# Mutating a minibinder against an Archelosauria galectin

The starting design is a 71-residue minibinder that pairs its strands with those of its target, a galectin from Archelosauria.

Target sequence: MCPLHQPSRCPHSFALNMGRAGWDLALHFNPRFESHGDARIIICNSLQGGEWGEEQREPDFPFQQGQDAKICISFDADELTVALSGEQQLTFPNRLGLETVEFLSVEGDFRVKSIKFK

Starting design: PVTEKDGVVTVPDNYYWNPDIIDISEDGKDITVTLIYEGGDEDIPEELTRPVTLTFTLENPVSEVEFLLDL

Structure prediction before any mutation:
């Protein structure tokens, strides 16, 4: 059990996960403010049967602690596209080839203000 | 508390309701969002802190999800 107010609620990192289940993720979108020796870098990966794939590292980090962030993820069988602020977007190959997403989860020290499904 | 309208799940300001699990049906149209209370700027009665499950149906299969986060 973490002590008191859990220091991990200081925004060290967060993740948005999309896939078929918790062990089959087409996208693990993991911005790291300061985590695992990384600072202000976006890590994207896939999880297949519980095994991580090769990391894709994006150094353009548009997030700031204490500010709202809008993150829009669209997907098809070929790729996932993450639209970020400042006209920035990144793409990640759909390594699992999932035509639909059946599972989403959110991790980290932040507040969810809204989630829109389109 | 947490509400849904027209495919938008909204969390009230000053409250920490985070999705635990979001399930989407195989056809991409039926969404189930379960949120857990993680505290807030104001105390609320314990009976209002139970997990909330929202279930709704989209007209078209989901192909895009937009998150608005307070970092």
């Amino acid at each position: 059990m973490c002590p008191l107010h859990q220091p991990s609620r200081c925004p060290h990192s967060f993740a948005l996960n999309m896939g078929r289940a918790g062990w089959d993720l087409a996208l693990h979108f993991n911005p790291r403010f300061e985590s695992h020796g990384d600072a202000r870098i976006i890590i994207c990966n896939s999880l297949q049967g519980g095994e991580w794939g090769e990391e894709q590292r994006e150094p353009d980090f548009p997030f700031q602690q204490g500010q709202d962030a809008k993150i829009c993820i669209s997907f098809d069988a070929d790729e996932l596209t993450v639209a970020l602020s400042g006209e920035q977007q990144l793409t990640f190959p759909n390594r699992l080839g999932l035509e639909t997403v059946e599972f989403l989860s959110v991790e980290g020290d932040f507040r969810v203000k809204s989630i829109k499904f389109k | 508390p947490v509400t849904e309208k027209d495919g938008v799940v909204t969390v009230p300001d000053n409250y920490y309701w985070n999705p635990d699990i979001i399930d989407i049906s195989e056809d991409g149209k039926d969404i189930t969002v379960t949120l857990i209370y993680e505290g807030g700027d104001e105390d609320i009665p314990e009976e209002l802190t139970r997990p909330v499950t929202l279930t709704f149906t989209l007209e078209n299969p989901v192909s895009e999800v937009e998150f608005l986060l307070d970092l």

Binder residues 63–71 run between two target segments, hydrogen-bonding to the backbone of both. Binder strand 2 follows target K113–F117, strand 3 follows target E102–L104, and several nonpolar binder side chains gather around target F117.

All structures here, and all verdicts on whether binding rises, falls or holds, are computed rather than measured. Each candidate mutates the working design, the best binder so far, and is compared with it. Residues belong to the binder unless labelled as the target's.

## V8A and V11E

V8 rests on target K116, while V11 touches target V112 and K113 and bonds to the latter's backbone. Do alanine and glutamate here leave the target bound more firmly?

Result: No, far less firmly, by prediction. The binder shifts, neither new residue keeps a steady contact, and neighbouring G7 and V9 lose their backbone bonds. Replacing two strand-favoring valines probably undermines strand 2.

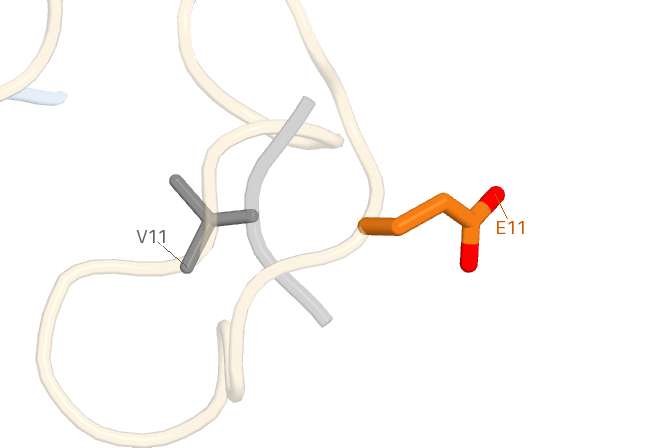
V11E, with the old binder laid onto the new pose, shows the old side chain in gray and the new in orange; target residues, blue in other close-ups, are too distant to draw. Dashes in these pictures mark polar contacts in a single prediction; the text counts only contacts that most of the models share.

## N18V and L69I

N18 hydrogen-bonds to the backbone of target F110 and V112, and L69 sits among target F14, F110 and V112. If we substitute valine and isoleucine, do we lose affinity?

Result: No, predicted affinity is about the same, and the working design stays. V18 gives up the hydrogen bonds, while I69 keeps leucine's contacts and also presses on target A69. The asparagine's bonds appear dispensable in this combination.

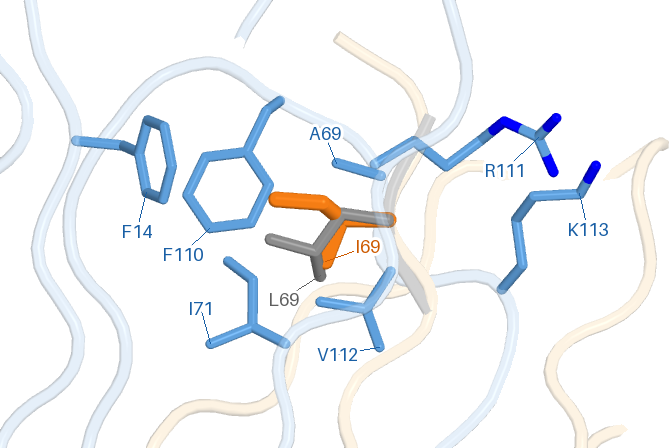
L69I is shown among target F14, A69, F110 and V112.

## S63D and L69I

S63 makes backbone bonds with target F75 and K118, and L69 occupies the nonpolar site by target F14. If the working design acquires S63D and L69I, which way does binding move?

Result: Probably nowhere; the prediction stays flat. D63 retains the backbone bonds, which need no particular side chain, and I69 again seems an adequate substitute for leucine. Neither mutation is kept.

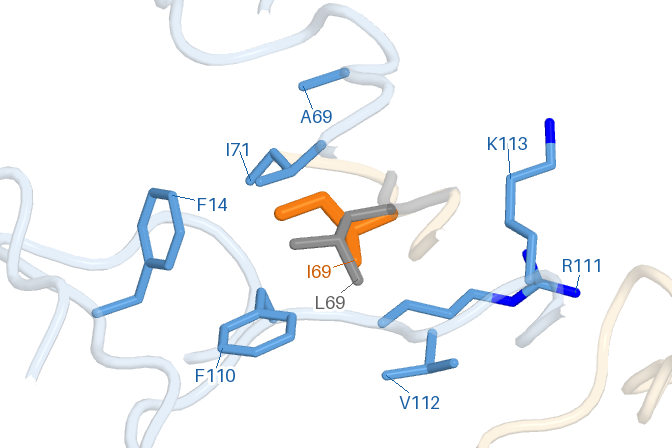
L69I appears beside target F14, I71, F110 and V112.

## G7V and E64W

G7 bonds to the backbone of target F117. E64 lies against target C72 and S74 and forms a salt bridge with target K118. Should G7V with E64W count as a gain of binding?

Result: No, it loses a great deal of predicted binding. W64 covers the same residues plus target K116 but cannot form the salt bridge. The binder moves, and V7 and strand 2 lose contacts. Lost charge, added bulk or lost glycine flexibility could each contribute.

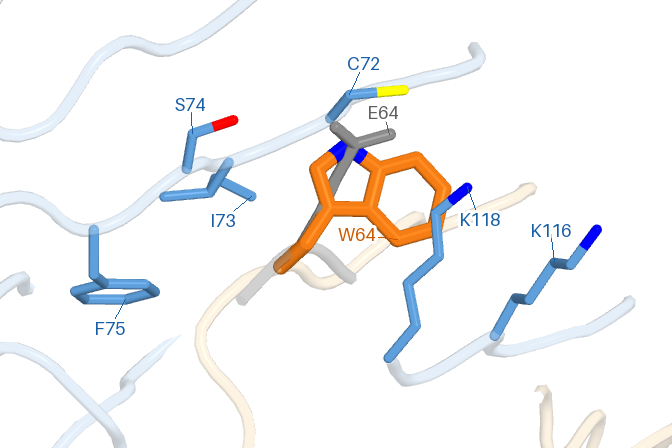
E64W is shown with target C72, S74, K116 and K118.

## V9L and F56L

V9 pairs with the backbone of target I115, and F56 leans on target F117. With leucine at both positions, is binding stronger or weaker?

Result: Much weaker, in the model. The binder settles differently, with L9 disengaged and L56 touching target L104 as well as F117. Both mutations preserve nonpolar character, so side-chain shape may matter at one or both sites.

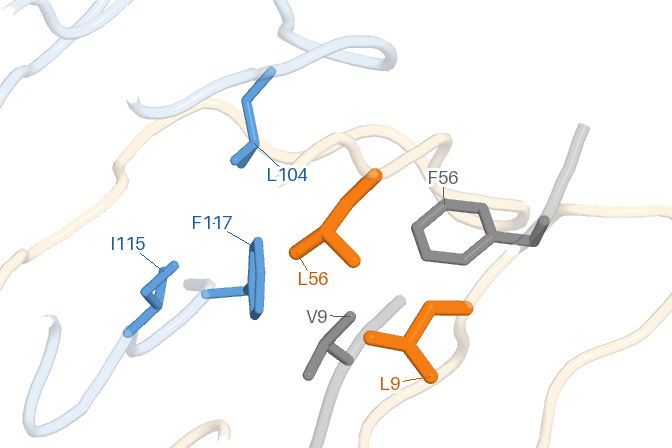
F56L and V9L are shown with target L104, I115 and F117, the old binder laid onto the new pose.

## I24K and P61Y

I24 nestles against target V101, E102 and L104, while P61 only grazes target K118. Would I24K with P61Y compromise the binder's hold?

Result: Yes, the predicted hold weakens severely. In a shifted pose, K24 has no lasting contact and Y61 merely brushes target T100. Lysine plausibly suits isoleucine's largely nonpolar site poorly, though removing proline may also alter the loop.

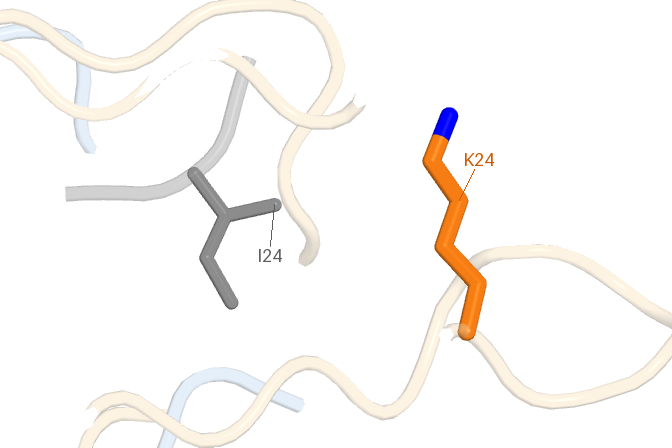
I24K is shown with the old binder laid onto the new pose and no target residue near enough to draw.

## L58V and D70Q

L58 touches target F117. D70 forms a salt bridge with target R111 but also lies near the negative target D68. Does L58V with D70Q bind the target more firmly?

Result: No, computed binding is far weaker. V58 still reaches target F117, and Q70 keeps the backbone bond to target R111, but the salt bridge goes, as do N18's hydrogen bonds. The lost attraction may outweigh any relief from repulsion, although the shorter V58 could share the blame.

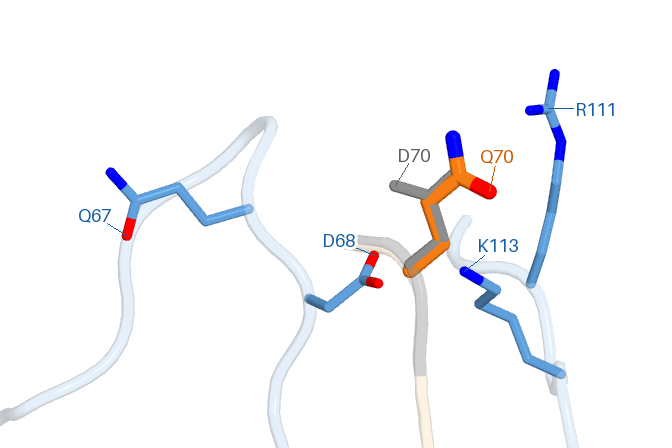
D70Q is shown near target Q67, D68, R111 and K113.

## Y16F and V62G

Y16 lies against target R111, and V62 against target F117. If we trim them to phenylalanine and glycine, do we lose affinity?

Result: Yes, predicted affinity falls sharply. The binder cannot be placed reliably, so contacts offer no explanation. On chemical grounds, glycine might loosen the cluster around target F117, and tyrosine's hydroxyl might also be missed.

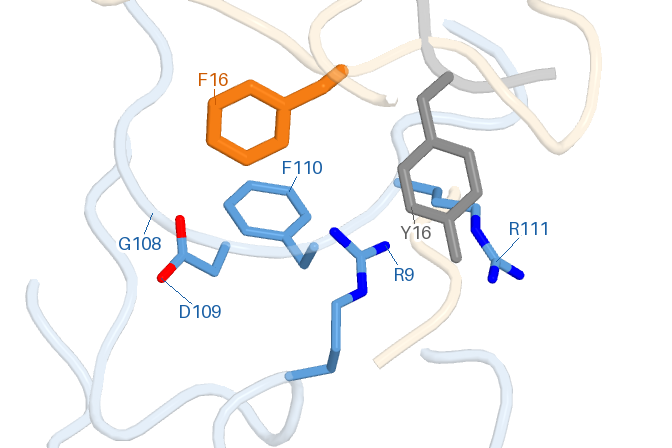
Y16F is shown with target R9, D109, F110 and R111.

## G7E and V9I

G7 and V9 bond to the backbone of target F117 and I115, respectively. Suppose they become glutamate and isoleucine: where does binding go?

Result: Downward, the model predicts. Both bonds survive and I9 adds contact with target F117, yet target R111 loses Y16's packing and D70's salt bridge. Its new bonds to the backbone of binder D13 and Y15 may not compensate; the local contacts do not explain the decline.

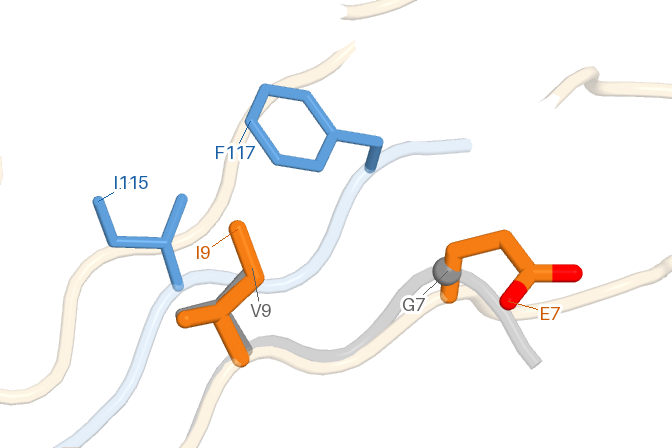
V9I and G7E are shown beside target I115 and F117.

## G7I and S63L

G7 meets target F117, and S63 meets target F75 and K118, all through backbone bonds. Does putting isoleucine and leucine here gain binding?

Result: No, a large loss is predicted, with no trustworthy pose to inspect. Every candidate so far that replaces G7 fares worse, suggesting that this loop prefers glycine, but each carries a second mutation.

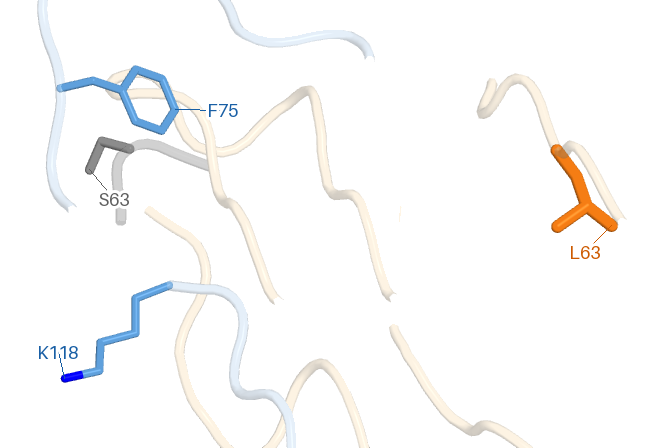
S63L is shown with target F75 and K118, the candidate laid onto the earlier design's pose.

## W17Y and N18V

W17 only skims target V112, while N18 hydrogen-bonds to the backbone of target F110 and V112. Which word fits binding after W17Y and N18V: stronger or weaker?

Result: Stronger, by prediction, and this becomes the working design. Y17 pairs with the backbone of target V112, while V18 makes only glancing contacts. Since N18V is neutral alongside L69I, the smaller ring at 17 may be letting the backbone approach, though W17Y is not tested alone.

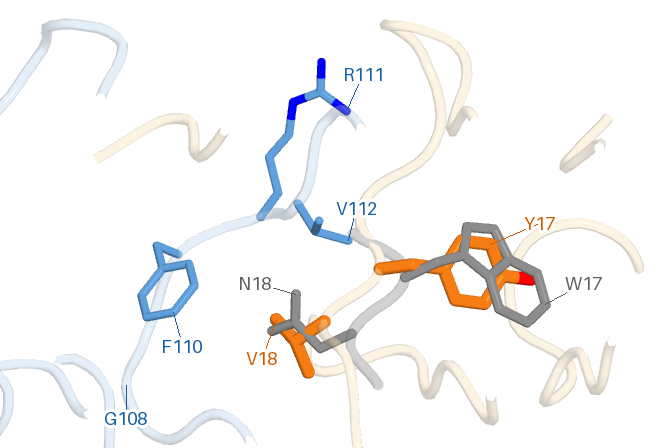
N18V and W17Y are shown with target G108, F110, R111 and V112.

## P19K and D20A

P19 sits on target V106 and V112, and D20 hardly reaches target L104–V106. Are P19K and D20A likely to loosen the hold?

Result: Unlikely; the modelled hold tightens, and both are carried forward. K19 forms a salt bridge with target E107, while A20 and V18 gain backbone bonds to target V106 and G108, respectively. Proline interrupts regular strands, so its removal plausibly extends the pairing, with the new charge and alanine perhaps helping.

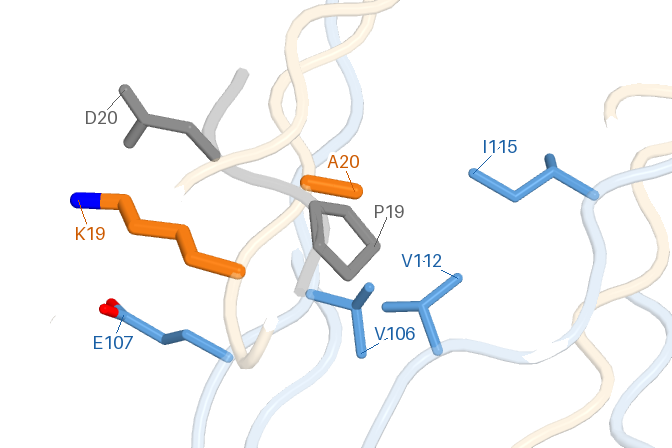
P19K and D20A are shown with target V106, E107, V112 and I115.

## V8E and V18N

V8 contacts target K116, and V18 pairs with the backbone of target G108. Do glutamate at 8 and a return to asparagine at 18 make binding firmer?

Result: Yes, firmer in the prediction, and both join the working design. E8 and N18 preserve those contacts, leaving the gain largely unexplained. Glutamate may suit the positive target K116, although no salt bridge forms between them and E66 loses its own to that lysine.

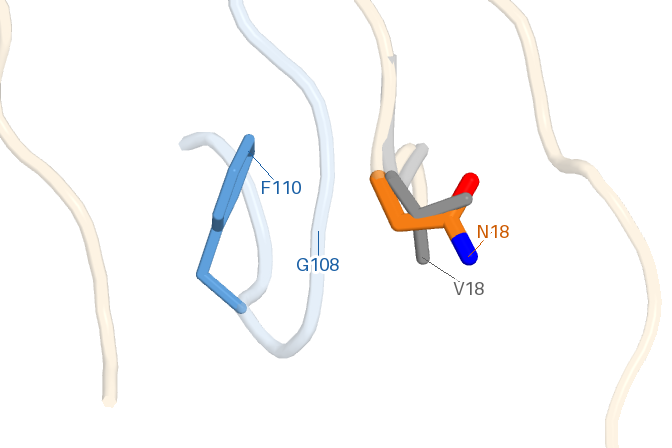
V18N is shown beside target G108 and F110.

## D41L and L68E

D41 has no regular partner on the target. L68 lies across target K70 and K113 and bonds to the backbone of target K113 and S114. Do D41L and L68E cost affinity?

Result: No, expected affinity holds level, and neither is adopted. L41 reaches target R9. E68 keeps the backbone bonds and forms a salt bridge with target K113, but sits near the negative target D68, so attraction and repulsion may cancel.

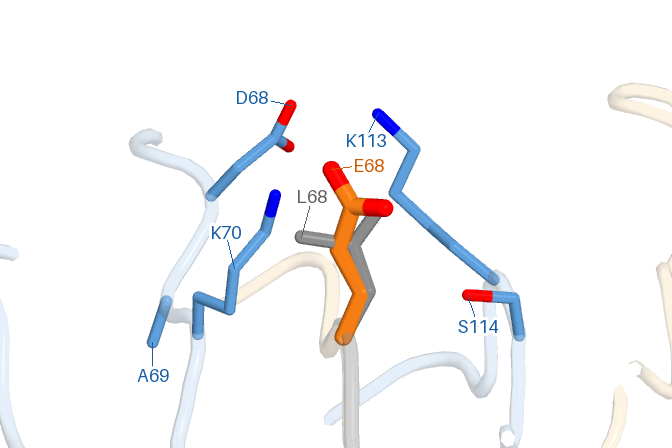
L68E is shown among target D68, K70, K113 and S114.

## I31F and L68V

I31 touches target F117, and L68 touches target K70 and K113. Given a larger phenylalanine at 31 and a smaller valine at 68, which direction does binding take?

Result: Probably neither; computed binding is about equal, and the working design is unchanged. Both replacements keep their predecessors' contacts, suggesting that these sites allow some variation in size.

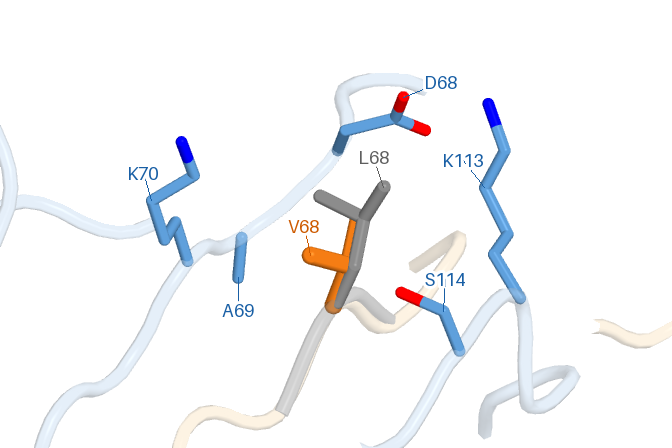
L68V is shown with target K70, K113 and S114.

## I22W and V65D

I22 fits against target L104, I115 and F117, and V65 against target L104 and F117. Should I22W with V65D be considered a gain-of-binding candidate?

Result: No, predicted binding drops steeply. W22 spreads onto target S105 and V106, while D65 keeps its backbone bond but leaves target L104. Placing a charge in this nonpolar patch is probably costly, and tryptophan may crowd it too.

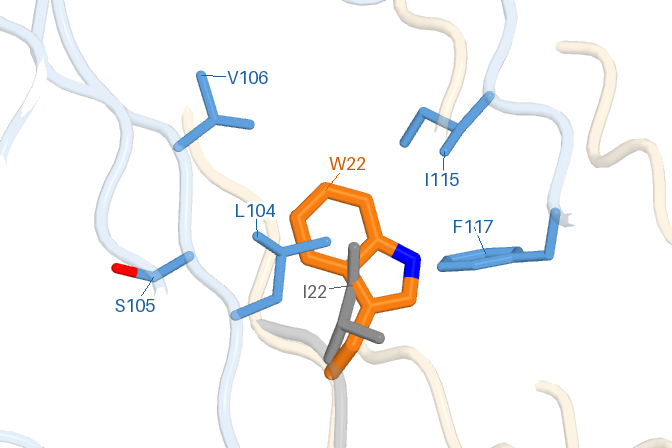
I22W is shown against target L104, S105, V106, I115 and F117.

## The final design and what this target wants

The best design overall carries V8E, W17Y, P19K and D20A, with asparagine restored at 18. It is predicted to bind far better than the start, through a confidently modelled interface.

Final design: PVTEKDGEVTVPDNYYYNKAIIDISEDGKDITVTLIYEGGDEDIPEELTRPVTLTFTLENPVSEVEFLLDL

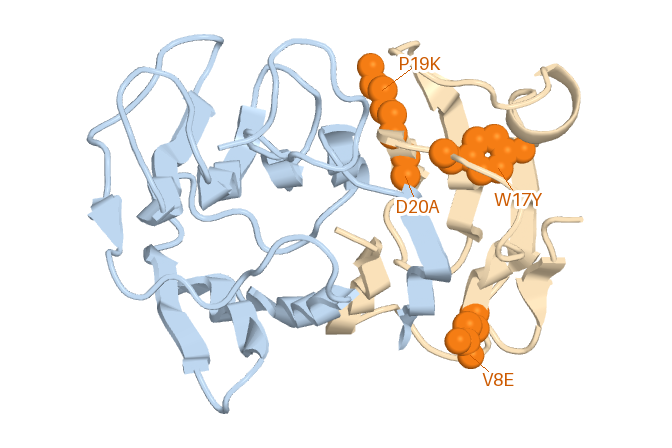
The whole final complex shows the target in pale blue, the binder in pale orange and the side chains that differ from the start as orange spheres.

The predictions favor extensive backbone pairing through binder positions 7–11, 17–24 and 63–71. They favor glycine at 7, valines at 9 and 11, tyrosine at 17, and lysine followed by alanine at 19–20. Because mutations come in pairs, these individual preferences are inferences.

Nonpolar side chains appear to suit positions 22, 24, 31, 56, 58, 62 and 65, around target L104 and F117, and positions 67, 69 and 71, near target F14 and L16. Charges look most useful opposite a partner: K19 with target E107, E64 with target K118, and D70 with target R111. Position 68 accepts valine or glutamate, and 69 accepts isoleucine.

The predictions argue against charges at 11, 24 or 65, bulk at 7, stripping the side chain from 62, and giving up the salt bridges at 64 and 70.